The starting design is an antibody Fv, a paired heavy and light variable domain, modelled against a DUF6894 domain-containing protein from Methylobacterium. It sits across a surface made of helices, strands and connecting loops. All structures and outcomes here come from computational prediction, and real binding may differ.

Target sequence: MSRYFISTANGHEVEDDEGVELSGRVALRALLGRTLTAILHDECAIDGSKECSARAYDEDGKLVMQARATIEITDQ

Starting design: VH: QVQLVQSGAEVKKPGASVKVSCKASGYISTDDAFNWMRQAPGQGLEWMGWIIWEYGFKKYADKFQGRVTFTLDTSISTAYMELSRLRSDDTAVYYCARGEFFSYPFDYWGQGTLVTVSS VL: DVVMTQSPLSLPVTLGQPASISCRSSQSYVSSSGNTYLHWYLQKPGQSPQLLIYKVSNRASGVPDRFSGSGSGTDFTLKISRVEAEDVGVYYCMQEDIFRATFGQGTKLEIK

Computed backbone of the complex, before any changes:
């Protein structure tokens, strides 16, 4: 198990100084993906364009993963 | 419908450990988060952290880092909270509660488990 | 860390009269869509907490319409239009973000 520190941005930054315990890089990828899709799911009903991002740092403060998700809805 | 049934009351001495179980009945989603809270006598609710059913992602509040462990036994739909190196100020009712991963309120609560730590 | 501050901590109320409970967050969490993850729980004497209001103003299933929630940013309010005997208990606000939840200290509502 390793601890990762995750920040997200969706118009307002949220930082997790306590960290999340998980088994490694595969789990970290899954966590970031679920985090961003949950944020978009909560927000997409209000606006035609949304973007959110996440960064993950290891216990040494090293950036080890980033993710970005966007949704765009336009009338034609 | 989900019901959460917790293990019975426990009396422990300082320095011991306690393990509280929380058995869920009904449908459990892979995205369900099991949250743990406690409430000391006459005090308010205090959040301890969560564990997510799939992948076993775990989050511990800073106050409990290094003393608390969350586990799951998916074969019997049961979540566990273990608190080690108990002190008298760990005397509290411990609750499990379910919510979805991210931003969903705790809509199902266990009945609570009284843990008494006394010399 | 977020700190949630409730006032009053003790609220004696006459039956049939309105009641109002305030909750202030030390740090706003509002999604870019304007959603605020602020919830209210009621713990009746001898019971587990139960969800009362979620996302500021939404009543949970079975909650009477005399309960209402409002607020934005860092300031939130729970109102009871007419207090009934069954409303006795401790009310908690709770703010969550993506990673954690934080409870207020509680407001004990009593009939005087």

Numbering runs sequentially along each chain. Heavy Phe57, Phe101 and Phe102 lie against the target's helical surface, while light Ile98 and Phe99 reach its strands. Salt bridges join heavy Asp31 and Glu54 to target Arg34, heavy Lys59 to target Asp16 and Glu18, and light Lys55 to target Asp42. Each round alters the template, meaning the best design so far, and is judged against it.

Round 1 combines light p.Tyr29Leu and p.Arg100Ile. The tyrosine rests against target Val14, and the arginine forms a salt bridge with target Glu18. In silico, the variant underperforms by a wide margin, and the template stays. No reliable pose emerges. Losing a positive charge beside an acidic loop is a plausible cause, though either substitution could contribute.

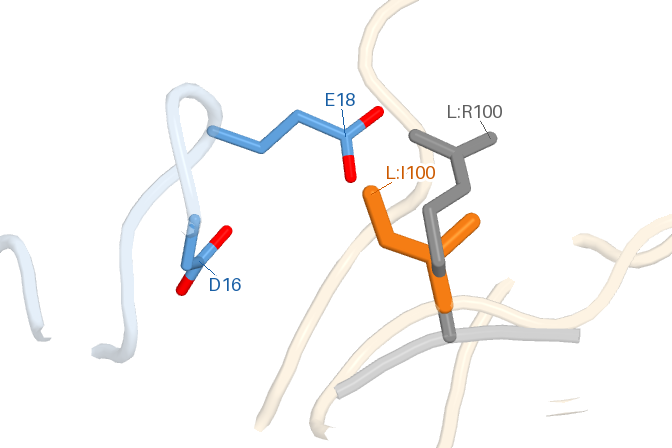
Light p.Arg100Ile, overlaid on the template's pose near target Asp16 and Glu18, with the old side chain gray, the new one orange and target residues blue. In every panel, a dashed line is a polar contact in that particular model; some don't hold up in repeat predictions, and the text doesn't count them.

Round 2 tests heavy p.Ser103Asn, where the serine only grazes target Asp42. The result is about level with the template, which is retained. Asparagine finds no lasting contact, and light Ser32 loses its hydrogen bond to target Lys50. Exchanging short, neutral side chains here seems to matter little.

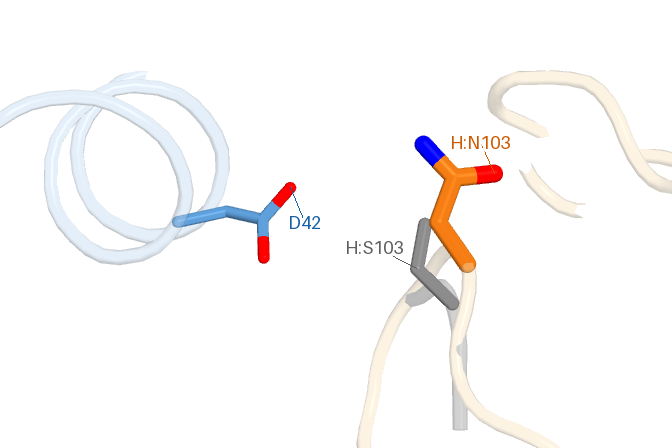
Heavy p.Ser103Asn beside target Asp42.

In round 3, light p.Tyr37Phe removes the hydroxyl from a ring that both leans on target Asp42 and hydrogen-bonds to it. Performance is essentially unchanged, so tyrosine stays. Phenylalanine still touches target Asp42, suggesting that the hydrogen bond is dispensable. Elsewhere, light Arg100 gains a hydrogen bond to the backbone of target Glu15, while heavy Glu54 and Tyr55 lose contact with target Arg34 and Ala30.

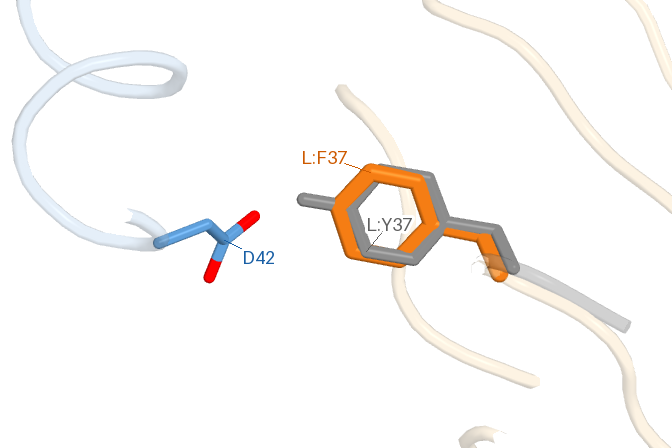
Light p.Tyr37Phe beside target Asp42.

Round 4 pairs heavy p.Phe101Tyr with light p.Phe99Leu. The heavy ring lies against target Arg34, and the light ring against target Ile6 and Asp16. This pair underperforms and is dropped. The complex cannot be placed with confidence, so the reason is uncertain: leucine may fill too little space, or the added hydroxyl may fit poorly.

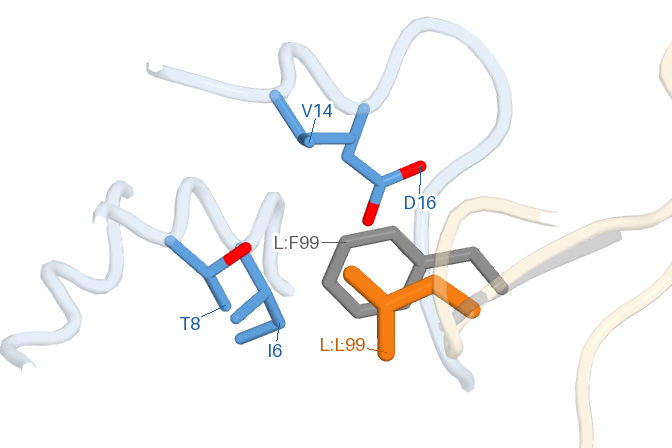
Light p.Phe99Leu with target Ile6, Thr8, Val14 and Asp16.

Round 5 again uses light p.Phe99Leu, now with heavy p.Tyr55Phe, at a tyrosine that touches target Ala30. The variant underperforms severely, has no dependable pose and is set aside. The shared leucine casts suspicion on losing the light Phe99 ring, although neither round isolates it.

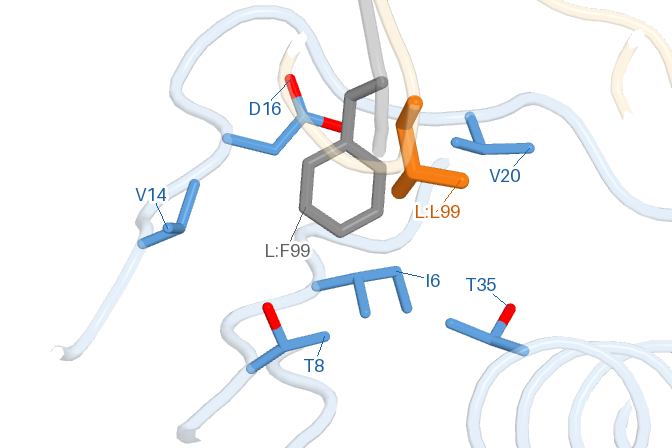
Light p.Phe99Leu among target residues including Ile6, Asp16, Val20 and Thr35.

Round 6 makes light p.Arg100Tyr alone, replacing a salt-bridge partner of target Glu18. It falls far short of the template, so arginine remains. The new contacts are uncertain, but this position clearly matters in the model. Heavy Asp62 and light Asp1 also lie near target Glu18, and arginine may offset that crowding of negative charge as neither tyrosine nor isoleucine can.

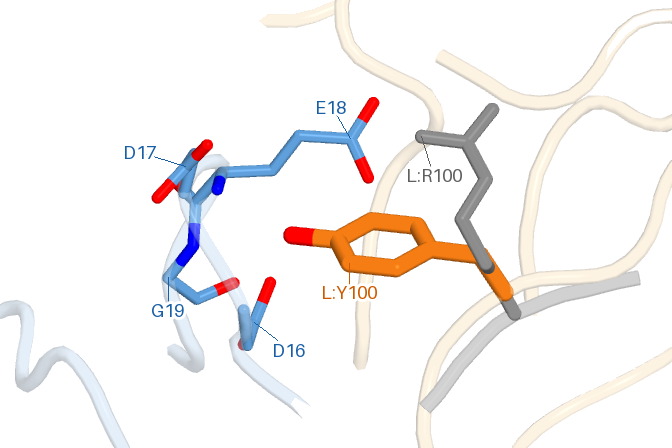
Light p.Arg100Tyr, overlaid on the template's pose near target Asp16, Asp17, Glu18 and Gly19.

Round 7 introduces heavy p.Phe57Thr, where the ring contacts target Leu22, Ala27, Ala30 and Leu31. The variant greatly outperforms the template in silico and replaces it. Threonine keeps only the contact with target Leu22. Heavy Tyr55 now reaches target Val26, while heavy Gln65 loses its hydrogen bond to target Arg3. The smaller side chain may let the loop settle better against the helix; a residue that touches more of the target does not necessarily fit better.

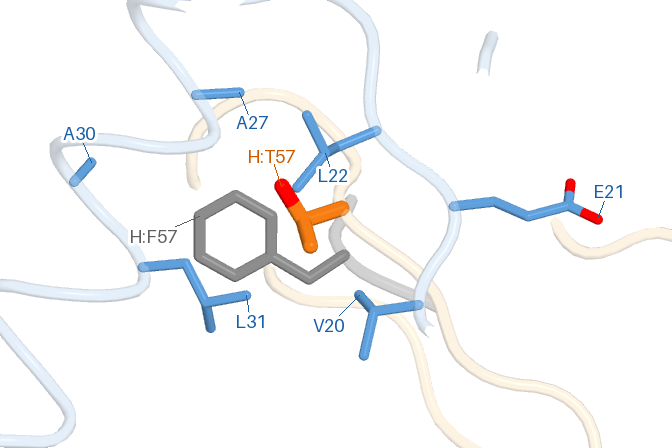
Heavy p.Phe57Thr among target residues including Leu22, Ala27, Ala30 and Leu31.

Round 8 tries heavy p.Ser103Arg, at a serine with no persistent target contact in this template. It outperforms the template and is carried forward. Arginine lies against target Ala38, although light Ser32 gives up a hydrogen bond to target Glu43. Length probably helps, since arginine can span a gap that serine and asparagine hardly cross.

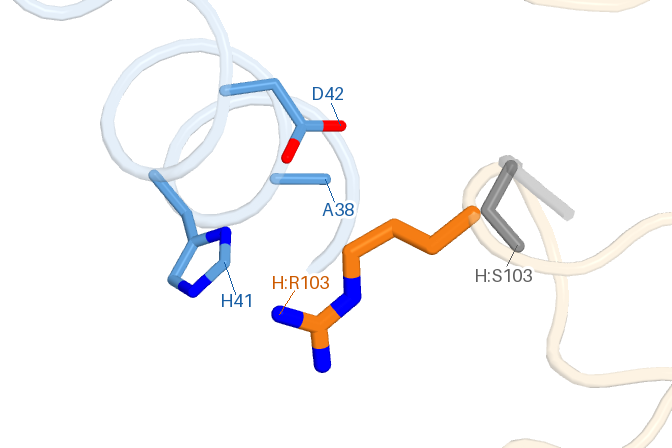
Heavy p.Ser103Arg with target Ala38, His41 and Asp42.

In round 9, light p.Ile98Val shortens a side chain that now touches target Thr8 and Thr35. The two designs perform alike, and isoleucine is kept. Valine contacts target Val14 instead, so this spot appears to accept either branched hydrophobic residue.

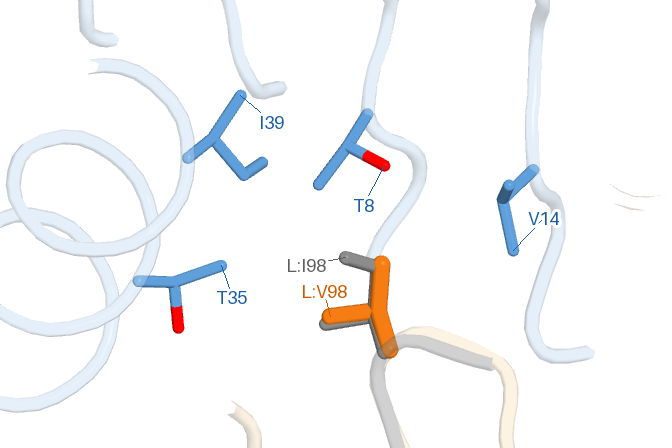
Light p.Ile98Val with target Thr8, Val14, Thr35 and Ile39.

Round 10 makes heavy p.Phe101Met, where the ring currently rests on target Leu31. There is no clear difference, and the template stands. Methionine preserves that contact, suggesting that a flexible hydrophobic chain can stand in for the ring. Heavy Phe102 shifts from target Ile39 to Thr35, which light Ile98 no longer touches.

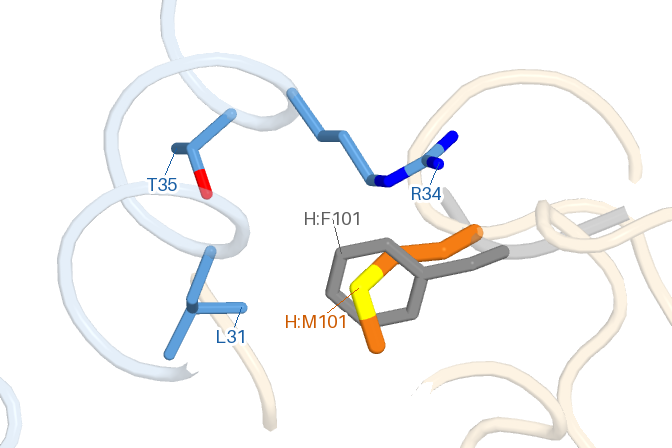
Heavy p.Phe101Met with target Leu31, Arg34 and Thr35.

Round 11 combines heavy p.Gly56Thr and p.Arg103Asn. The glycine just brushes target Met1 and Glu21, while the arginine contacts target Ala38. The combination underperforms and is discarded. Threonine makes only glancing contacts, and asparagine scarcely reaches target Ala38 and Asp42. Losing arginine's reach would agree with rounds 2 and 8, but a cost from threonine cannot be excluded.

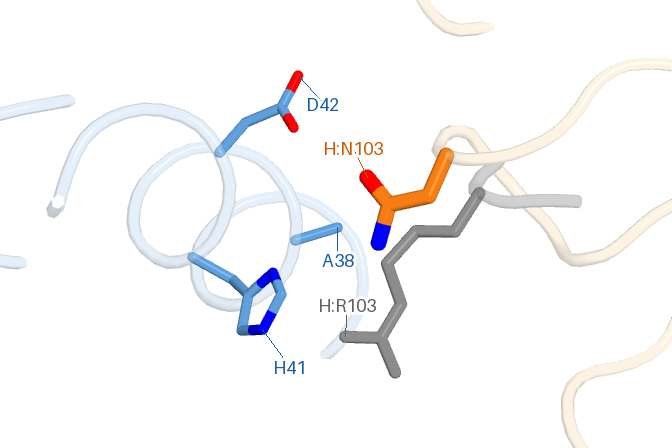
Heavy p.Arg103Asn with target Ala38, His41 and Asp42.

Round 12 changes the same glycine, at the fringe of target Met1 and Glu21, through heavy p.Gly56Asn. The variant roughly matches the template and is not adopted. Asparagine skims those same residues, apparently adding little to the interface.

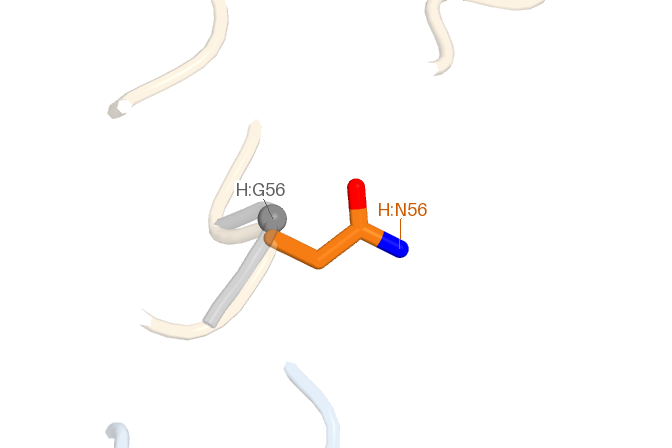
Heavy p.Gly56Asn, with no target residue near enough to be drawn.

Round 13 tests light p.Ser31Thr, where serine makes faint contact with target Glu43. The outcome is effectively a tie, leaving the template unchanged. Threonine sits against target Glu43 and hydrogen-bonds to it, and light Ser32 regains its own bond there. The contacts do not explain why no benefit follows.

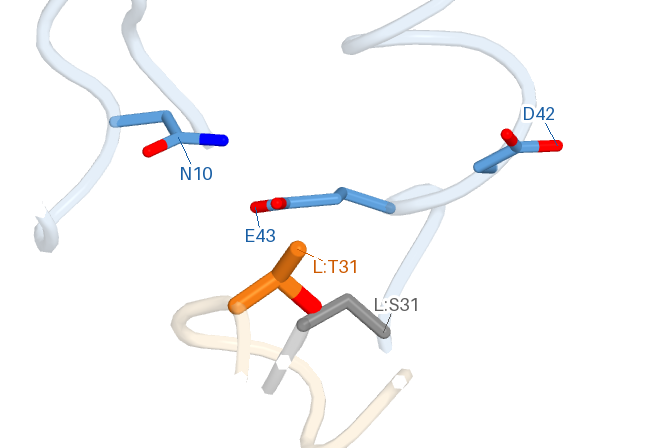
Light p.Ser31Thr with target Asn10, Asp42 and Glu43.

Round 14 joins heavy p.Tyr104His with light p.Ser31Asn. The tyrosine has no stable target contact, and the serine only skims target Glu43. Together they outperform the template, and both are carried forward. Asparagine rests against target Glu43, while histidine still makes no consistent contact. Heavy Arg103 gains a salt bridge to target Glu43, heavy Phe102 reaches target Thr35, and light Ile98 trades target Thr35 for Ile6. This rearrangement may underlie the gain, which cannot be assigned to either substitution alone.

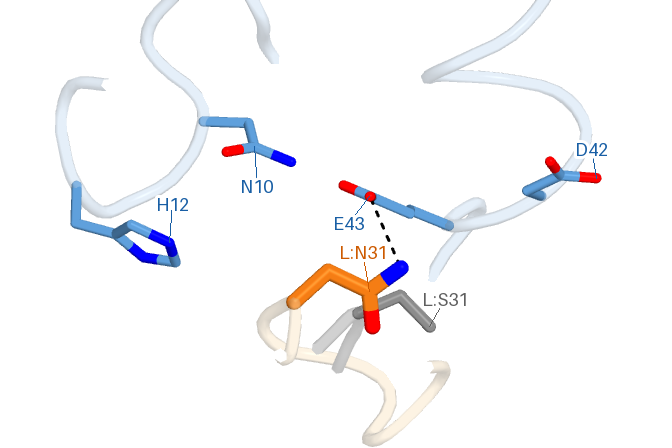
Light p.Ser31Asn with target Asn10, His12, Asp42 and Glu43.

Round 15 pairs light p.Tyr37Ala and p.Phe99Tyr. The tyrosine touches and hydrogen-bonds to target Asp42, and the phenylalanine now nestles among target Ile6, Asp16, Val20, Leu31 and Thr35. The variant underperforms sharply in silico and is not kept. It has no trustworthy pose. Alanine removes the ring that round 3 preserved, and the new hydroxyl may be unwelcome in a largely hydrophobic pocket, so either could be responsible.

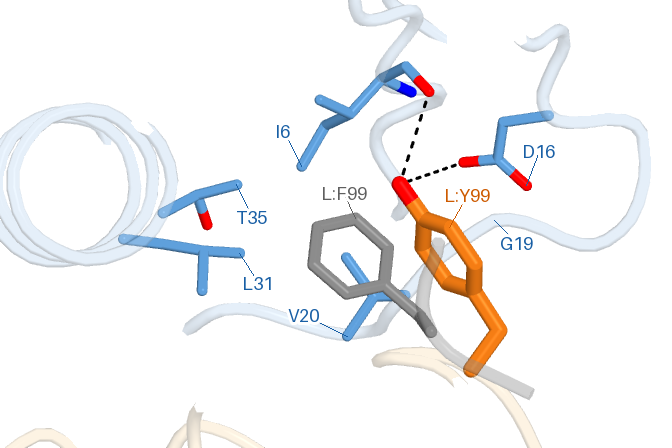
Light p.Phe99Tyr with target Ile6, Asp16, Gly19, Val20, Leu31 and Thr35.

The best design overall is the template from round 14, carrying heavy p.Phe57Thr, p.Ser103Arg and p.Tyr104His with light p.Ser31Asn. It far outperforms the starting design in silico, and its interface is predicted with confidence.

Final design: VH: QVQLVQSGAEVKKPGASVKVSCKASGYISTDDAFNWMRQAPGQGLEWMGWIIWEYGTKKYADKFQGRVTFTLDTSISTAYMELSRLRSDDTAVYYCARGEFFRHPFDYWGQGTLVTVSS VL: DVVMTQSPLSLPVTLGQPASISCRSSQSYVNSSGNTYLHWYLQKPGQSPQLLIYKVSNRASGVPDRFSGSGSGTDFTLKISRVEAEDVGVYYCMQEDIFRATFGQGTKLEIK

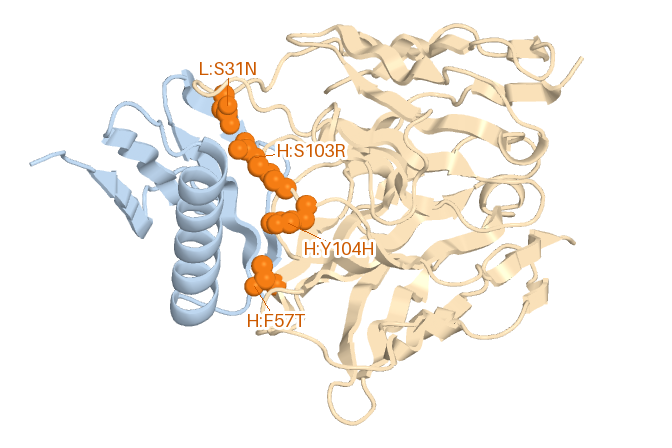
The whole final complex, with the target pale blue, the binder pale orange and side chains that differ from the start as orange spheres.

Against this target, the predictions favor a hydrophobic center flanked by complementary charges. Light Ile98 and Phe99 and heavy Phe101 and Phe102 cover the strands and helix, with valine tolerated at light 98 and methionine at heavy 101. Around them, light Arg100 and heavy Lys59 meet target Glu18, light Tyr37 and Lys55 meet target Asp42, and heavy Asp31 and Glu54 meet target Arg34. The clearest preferences are for compact threonine over phenylalanine at heavy 57, and for long, positive arginine at heavy 103, within reach of target Glu43. Light Asn31 and heavy His104 are supported only as a pair.

Above all, the predictions argue against giving up the arginine at light 100. They also caution against replacing light Phe99 or removing the ring at light 37, though that evidence comes from combined substitutions. Enlarging heavy Gly56 shows no benefit, and an extra hydrogen bond at the rim does not by itself promise stronger predicted binding.